User: My target is a heat-shock protein from Alphaproteobacteria, possibly just one domain of it. The site is a set of strands and their neighbouring loops, and the binder is a nanobody.

Target sequence: MAEAEDRDWQRLDKWLWCARVAKTRADCARLIEAGRLRLNRQPVEKAHARLRPGDVITLALGGPNGVLKVWRILALAERRGPAPEARSLYEDLSAPPSAPPRDPAGD

Starting nanobody: QVQLVESGGGMVQPGGSLRLSCAASGFTDRNYFMSWVRRAPGKGPEWVSDIFMLTGLTWYADSVKGRFTISRDNAKNTLYLQMNSLKPEDTALYYCARESPSTLGEYSHWGQGTQVTVSS

A model of the two together, with the target as the first chain:
Amino acid sequence: MAEAEDRDWQRLDKWLWCARVAKTRADCARLIEAGRLRLNRQPVEKAHARLRPGDVITLALGGPNGVLKVWRILALAERRGPAPEARSLYEDLSAPPSAPPRDPAGD
Amino acid sequence: QVQLVESGGGMVQPGGSLRLSCAASGFTDRNYFMSWVRRAPGKGPEWVSDIFMLTGLTWYADSVKGRFTISRDNAKNTLYLQMNSLKPEDTALYYCARESPSTLGEYSHWGQGTQVTVSS
């Protein structure tokens, strides 16, 4: 079972949901299981993979014409808060400052 | 009409150096990874290095860290692999490839490859 204890890692599916990658945690898990994510250059298929501050994730969002995001994790998430709080969880290494983060395009 | 053309391969002695180039054409943005992937005789593909074309972030396989350097020149649409301290184990056909942004770990486009042979 995923632990909610005070530790240096968090389940990937929960973190993605708190970061507003998708509307539901189940959708975040589906993205992981579909091979849409890489953690520290390793493909990841397990929704419960352990994520730590300093990790780099790659997200392939938006289907065949999708947007590739490369994020450095700055903090573990305490909750799914509003969008500005979610953006504080990571540094977007993939976008110039003129391309702010957005919700994933529909599949 | 995406095309990838490698060059710069050749024969060198152990400890030698080579610089591979990959001329790319037909791309309209840089929001993707380019990789060097190699195939030794009779073996499957082995990932060597990635670069995120938009920002220049790089990653390397453990077997080449400290010896190989991936880089790019976006004005020329060219990818490079500087290979130093070459070993016989580096003998392979080297490809540049564009990773699919839809399915990580899959490559949507490949070059023809350039041969690197390291032997005394």
């Amino acid at each position: 079972m995923a632990e909610a204890e005070d530790r240096d890692w968090q389940r990937l599916d929960k973190w993605l949901w708190c970061a507003r990658v998708a509307k539901t945690r189940a959708d975040c898990a589906r993205l992981i299981e579909a091979g849409r994510l890489r953690l520290n250059r390793q493909p990841v298929e397990k929704a419960h993979a352990r994520l730590r501050p300093g990790d780099v994730i790659t997200l392939a969002l938006g289907g065949p014409n999708g947007v590739l995001k490369v994020w450095r994790i700055l903090a573990l998430a305490e909750r799914r808060g509003p969008a500005p709080e979610a953006r504080s969880l990571y540094e977007d290494l993939s976008a110039p400052p003129s391309a702010p983060p957005r919700d994933p395009a529909g599949d | 009409q995406v095309q990838l053309v490698e060059s710069g391969g050749g024969m060198v002695q152990p400890g030698g150096s080579l610089r591979l180039s990959c001329a790319a054409s037909g791309f309209t943005d840089r929001n993707y990874f380019m990789s060097w992937v190699r195939r030794a005789p009779g073996k499957g593909p082995e990932w060597v290095s990635d670069i995120f074309m938009l920002t220049g972030l790089t990653w390397y396989a453990d077997s080449v860290k400290g010896r190989f350097t991936i880089s790019r020149d976006n004005a020329k649409n060219t990818l490079y692999l500087q290979m130093n301290s070459l070993k016989p184990e580096d003998t392979a056909l080297y490809y540049c490839a564009r990773e699919s942004p839809s399915t990580l770990g899959e490559y949507s486009h490949w070059g023809q490859g350039t041969q690197v042979t390291v032997s005394s």

How do they fit together?

Reply: Every structure and outcome here is computed, with nothing measured. Residues are numbered sequentially along each chain, without an antibody numbering scheme.

The binder's Asp50 and Glu99 form salt bridges with target Arg41 and Arg38, respectively. Binder Phe33, Phe52, Trp59 and Leu104 cover strand residues including target Val56, Thr58, Leu68 and Val70, while CDR2 lies beside the target loop running from Leu93 to Pro96. Each mutant is compared with the working design, meaning the best one so far, and all swaps are in the binder.

User: What happens with Leu54 to Tyr together with Gly105 to Trp?

Reply: Leu54 in CDR2 only grazes target Ser94, Ala95 and Pro96, and Gly105 in CDR3 has marginal contact with target Arg38. The pair is predicted to weaken binding, so the starting design stays. The mutant has no reliable modelled placement, and neither swap can be blamed individually.

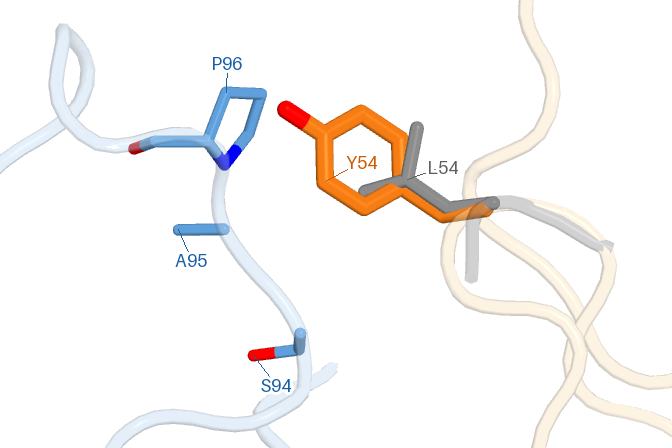
Leu54 to Tyr is overlaid on the earlier design's pose near target Ser94, Ala95 and Pro96, with the old side chain gray, the new one orange and target residues blue. Only one of the repeated predictions is pictured each time, with dashes for its possible hydrogen bonds; only those that persist from model to model count as bonds in the text.

User: What about Phe52 to Val?

Reply: Phe52 in CDR2 rests against target Val70 and Ser94. This mutant is expected to be a much weaker binder and is dropped. Its position on the target is uncertain, but valine is probably too short to fill the space the ring occupies.

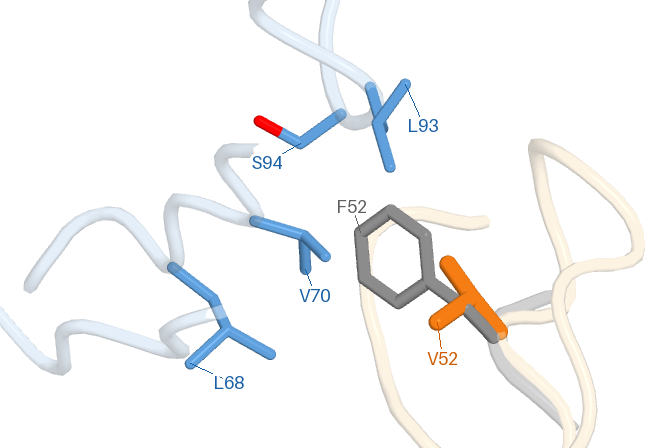
Phe52 to Val is overlaid on the earlier pose, with target Leu68, Val70, Leu93 and Ser94.

User: And Thr55 to Val?

Reply: Thr55, also in CDR2, just brushes target Leu93 and Ser94. The swap is predicted to strengthen binding, and it enters the working design. Val55 packs against target Leu93. Valine keeps threonine's branched shape but has a methyl in place of the hydroxyl, which likely suits a leucine neighbour better.

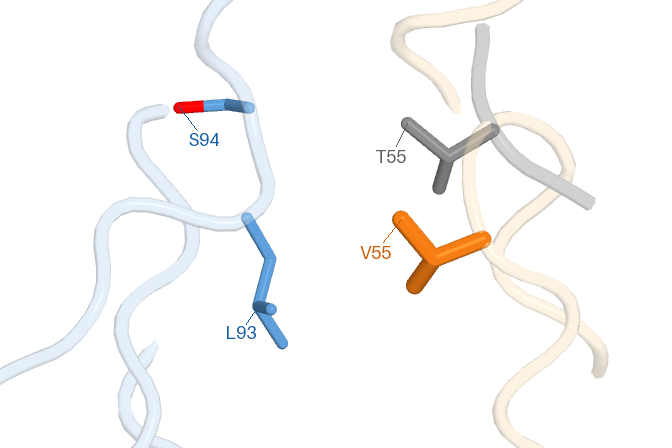
Thr55 to Val is shown beside target Leu93 and Ser94.

User: With Val55 in place, what does Leu54 to Tyr do alone?

Reply: Leu54 now lies against target Ser94. With tyrosine there, the design is expected to be a stronger binder, so Tyr54 is carried forward. It spreads across target Leu93, Ser94 and Ala95, and binder Asn31 gains both packing and a hydrogen bond to the backbone of target Ala95.

Fuller engagement of this loop plausibly explains the gain. That casts suspicion on Trp105 in the earlier pair, although that mutant also lacks Val55.

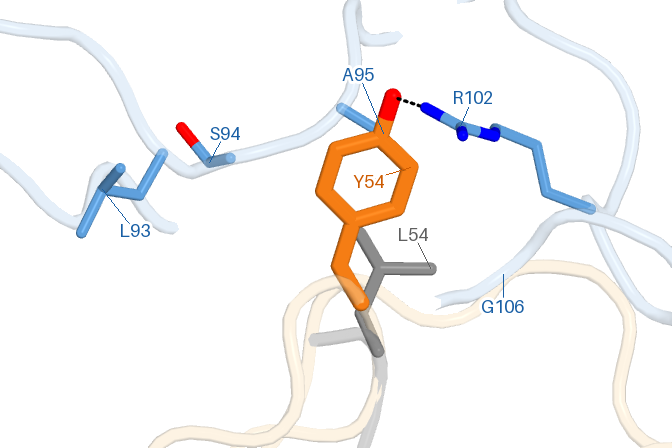
Leu54 to Tyr appears with target Leu93, Ser94, Ala95, Arg102 and Gly106.

User: How about Thr28 to Ile plus Leu104 to Gln?

Reply: Thr28 in CDR1 has no consistent contact with the target, while Leu104 in CDR3 sits against target Leu37, Arg38 and Ala60. Together the swaps are predicted to weaken binding, and neither is kept.

Ile28 reaches target Pro101. Gln104 hydrogen-bonds to the backbone of target Arg36 and Thr58, and leans on Thr58 and Leu68. Target Arg41 gains contact with binder Phe33 and a salt bridge with Glu99, but loses its packing with Trp47. The new polar contacts may not repay the loss of leucine's nonpolar fit, though the two swaps cannot be separated.

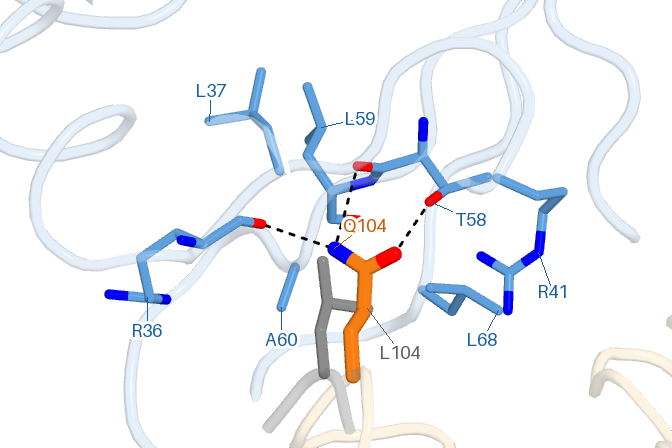
Leu104 to Gln is shown among target residues including Arg36, Leu37, Thr58, Ala60 and Leu68.

User: What follows from Asp50 to Gly?

Reply: Asp50 in CDR2 touches target Arg41 and forms a salt bridge with it. The swap is predicted to weaken binding sharply, so aspartate stays. No trustworthy pose emerges. Glycine removes the arginine's charge partner and may also loosen the binder's own strand.

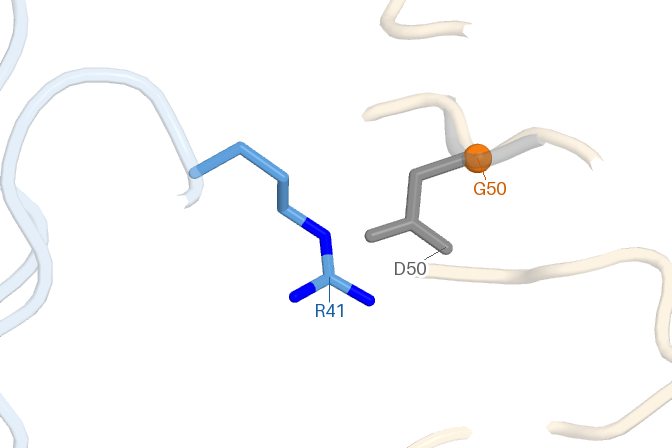
Asp50 to Gly is overlaid on the earlier pose beside target Arg41.

User: Suppose Phe33 to Tyr and Phe52 to Tyr come together?

Reply: In the working design, Phe33 in CDR1 contacts target Leu68 and Val70, and Phe52 contacts Val70 and Ser94. The double mutant is expected to be a stronger binder, and both tyrosines join Tyr54 and Val55.

Tyr33 packs against target Thr58 and Leu68 and hydrogen-bonds to Thr58. Tyr52 keeps the old ring's contacts and adds a hydrogen bond to the backbone of target Ala95, while binder Asn31 loses its bond to that residue. Binder Pro101 also settles against target Leu68. The hydroxyls seem to find polar partners while the rings go on packing, but neither swap can take the credit alone.

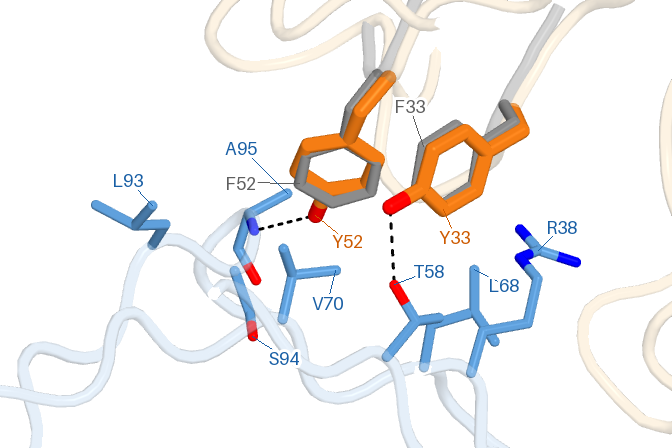
Phe33 to Tyr and Phe52 to Tyr appear with target residues including Thr58, Leu68, Val70, Ser94 and Ala95.

User: What does Tyr33 to Glu do?

Reply: Tyr33 has its hydrogen bond to target Thr58 and its ring against Thr58 and Leu68. Glutamate is predicted to weaken binding greatly and is not adopted. The mutant cannot be placed with confidence. Losing the ring and bringing a charge next to leucine are both plausible costs.

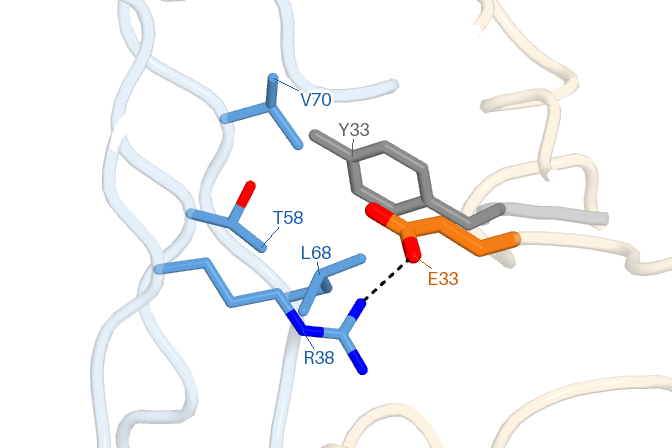
Tyr33 to Glu is shown with target Arg38, Thr58, Leu68 and Val70.

User: And Trp59 to Phe?

Reply: Trp59 in CDR2 covers target Asn40, Arg41 and Val56. Predicted binding is about the same, and the working design keeps tryptophan. Phe59 reaches the same residues, although binder Asp50 loses its packing against target Arg41. The smaller ring appears sufficient for this patch.

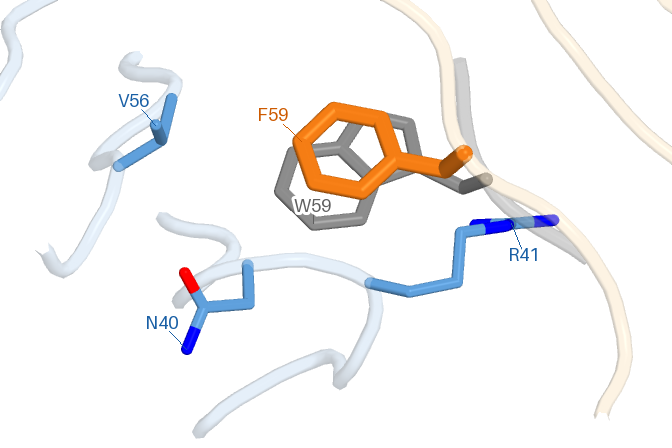
Trp59 to Phe is shown against target Asn40, Arg41 and Val56.

User: How does Trp59 to Val compare?

Reply: It replaces the same ring over target Asn40, Arg41 and Val56. This mutant is expected to be a far weaker binder and is set aside. Val59 retains only the Arg41 contact, which suggests that a short nonpolar side chain cannot span the patch.

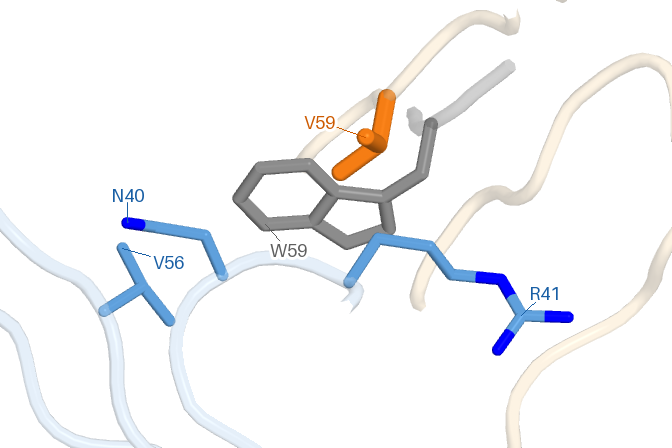
Trp59 to Val appears beside target Asn40, Arg41 and Val56.

User: What about Trp59 to Ser?

Reply: Again the starting point is tryptophan across target Asn40, Arg41 and Val56. Serine is predicted to weaken binding, so Trp59 remains. Like valine, it touches only Arg41, and lost coverage is the likely cost. The contacts do not explain why serine's penalty is milder.

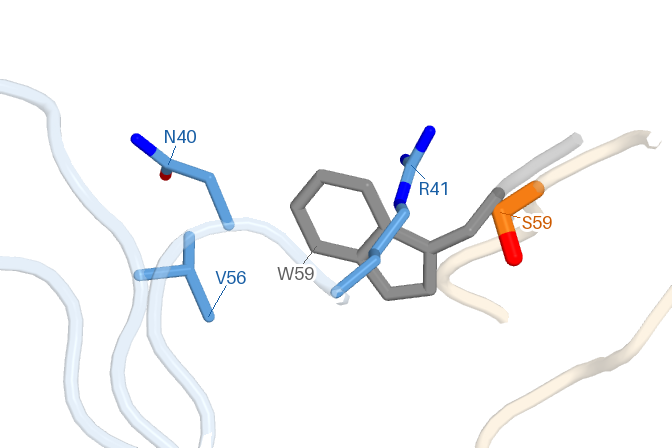
Trp59 to Ser is drawn with target Asn40, Arg41 and Val56.

User: What happens with Tyr33 to Ala?

Reply: Tyr33 lies on target Thr58 and Leu68, hydrogen-bonded to the threonine. A much weaker binder is expected, and the swap is rejected. There is no dependable pose to inspect. Since alanine adds no charge, removing the ring and its hydroxyl seems costly in itself.

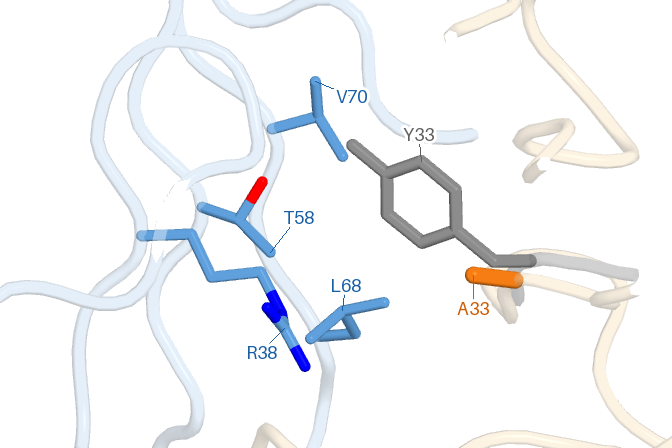
Tyr33 to Ala appears near target Arg38, Thr58, Leu68 and Val70.

User: And Tyr54 to Asn?

Reply: In the current working design, Tyr54 lies along target Ser94, Ala95 and Pro96. The swap is predicted to leave binding roughly unchanged, and Tyr54 stays.

Asn54 hydrogen-bonds to the backbone of target Leu93 and Ala95. Binder Tyr52 gains contact with target Leu93 but loses its bond to Ala95, and binder Asn31 stops packing against Ala95. The loop apparently accepts backbone hydrogen bonds in exchange for ring packing.

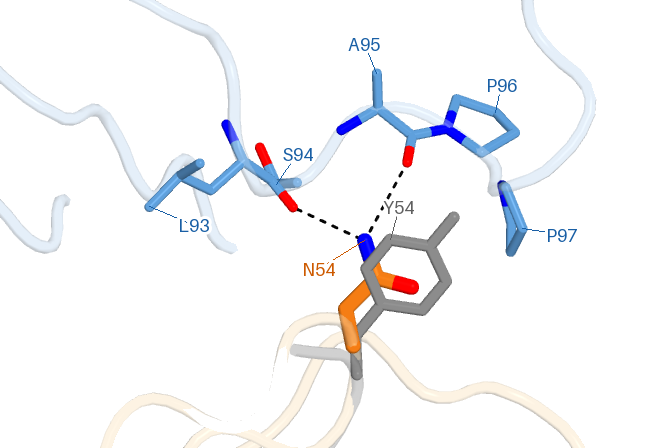
Tyr54 to Asn is shown along target Leu93, Ser94, Ala95, Pro96 and Pro97.

User: How does Tyr33 to His fare?

Reply: The tyrosine supplies a hydrogen bond to target Thr58 and packing against Thr58 and Leu68. Histidine is predicted to weaken binding and is not kept. His33 preserves both interactions with Thr58 but contacts target Arg38 in place of Leu68, and binder Asp50 gains a salt bridge to Arg38. Its smaller, more polar ring probably does part of tyrosine's job, which would explain a milder loss than with alanine or glutamate.

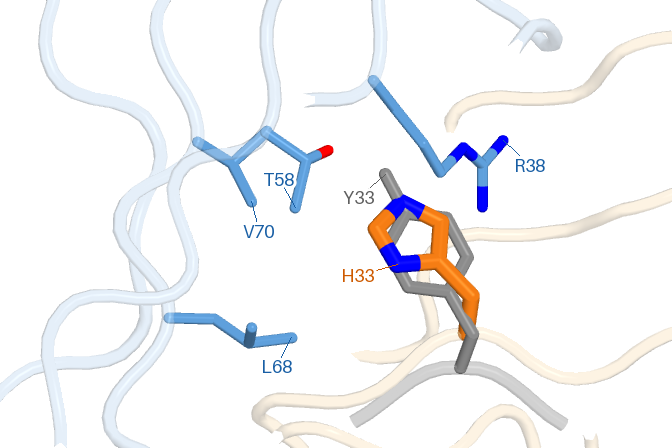
Tyr33 to His is drawn among target Arg38, Thr58, Leu68 and Val70.

User: What about Tyr54 to Phe?

Reply: Tyr54 rests on target Ser94, Ala95 and Pro96. The mutant is expected to bind about equally well, leaving the working design as it is. Phe54 covers the same residues, so the hydroxyl seems dispensable here.

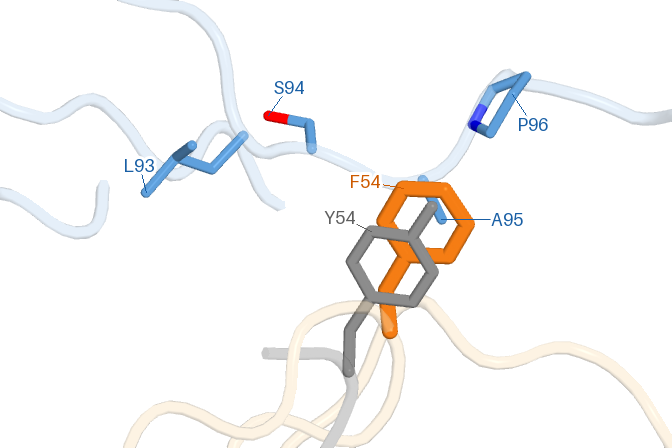
Tyr54 to Phe appears beside target Ser94, Ala95 and Pro96.

User: And Arg30 to Tyr?

Reply: Arg30 in CDR1 makes only glancing contact with target Ala95. No clear change in binding is predicted, and arginine is retained. Tyr30 likewise just skims Ala95, while binder Pro101 loses contact with target Leu68. This position is probably too peripheral for either side chain to contribute much.

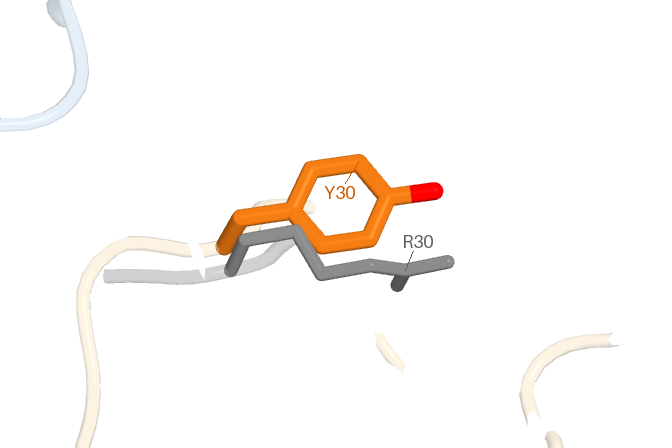
Arg30 to Tyr is shown with no target residue close enough to be drawn.

User: What does Tyr33 to Thr do?

Reply: Tyr33 spans target Thr58 and Leu68 and hydrogen-bonds to Thr58. The swap is predicted to weaken binding severely, so tyrosine stays. Thr33 scarcely reaches target Arg38 and Leu68. Binder Tyr52 picks up contact with Leu68, but binder Pro101 loses it, and binder Trp59 loses target Val56. A hydroxyl on such a short side chain apparently cannot stand in for the ring.

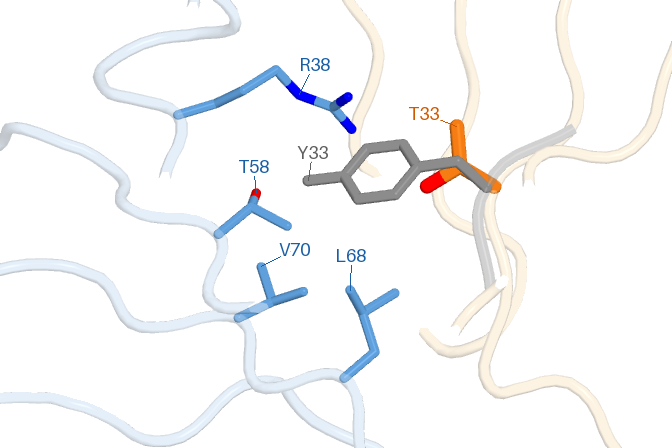
Tyr33 to Thr is shown near target Arg38, Thr58, Leu68 and Val70.

User: Which design comes out best overall?

Reply: It is the one carrying Phe33 to Tyr, Phe52 to Tyr, Leu54 to Tyr and Thr55 to Val. It is expected to be a much stronger binder than the start, and its interface is predicted with confidence.

Final nanobody: QVQLVESGGGMVQPGGSLRLSCAASGFTDRNYYMSWVRRAPGKGPEWVSDIYMYVGLTWYADSVKGRFTISRDNAKNTLYLQMNSLKPEDTALYYCARESPSTLGEYSHWGQGTQVTVSS

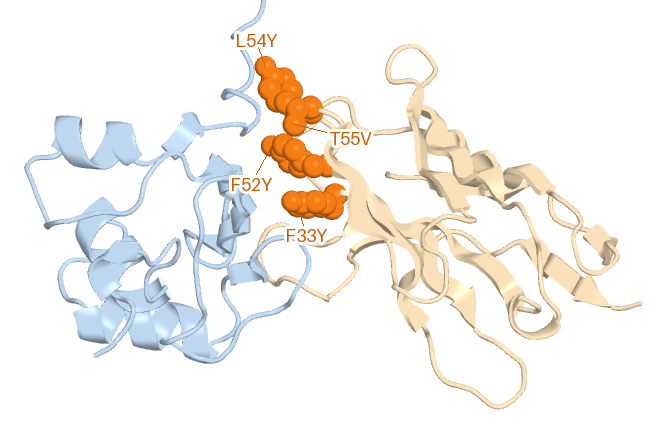
The whole final complex has the target in pale blue and the binder in pale orange, with side chains that differ from the start as orange spheres.

User: So what does this target want from a binder?

Reply: The predictions favor aromatic rings at binder positions 33, 52 and 59. Tyrosines at 33 and 52, tested as a pair, combine packing with hydrogen bonds to target Thr58 and the Ala95 backbone. At 59, either tryptophan or phenylalanine covers target Asn40, Arg41 and Val56.

They also favor keeping Asp50 opposite target Arg41. Along the target loop from Leu93 to Pro96, valine suits binder position 55, while 54 accepts tyrosine, phenylalanine or a hydrogen-bonding asparagine. In CDR3, Glu99 pairs with target Arg38, Ser102 bonds to the backbone of target Gly63 and Pro64, and Leu104 supplies nonpolar packing, though none of these is tested alone.

The swaps to avoid, on these predictions, are those that remove Asp50, put a short or non-aromatic side chain at 33, 52 or 59, or reduce Tyr33 to histidine. Gln104 and Trp105 also deserve caution, although each appears only alongside another swap.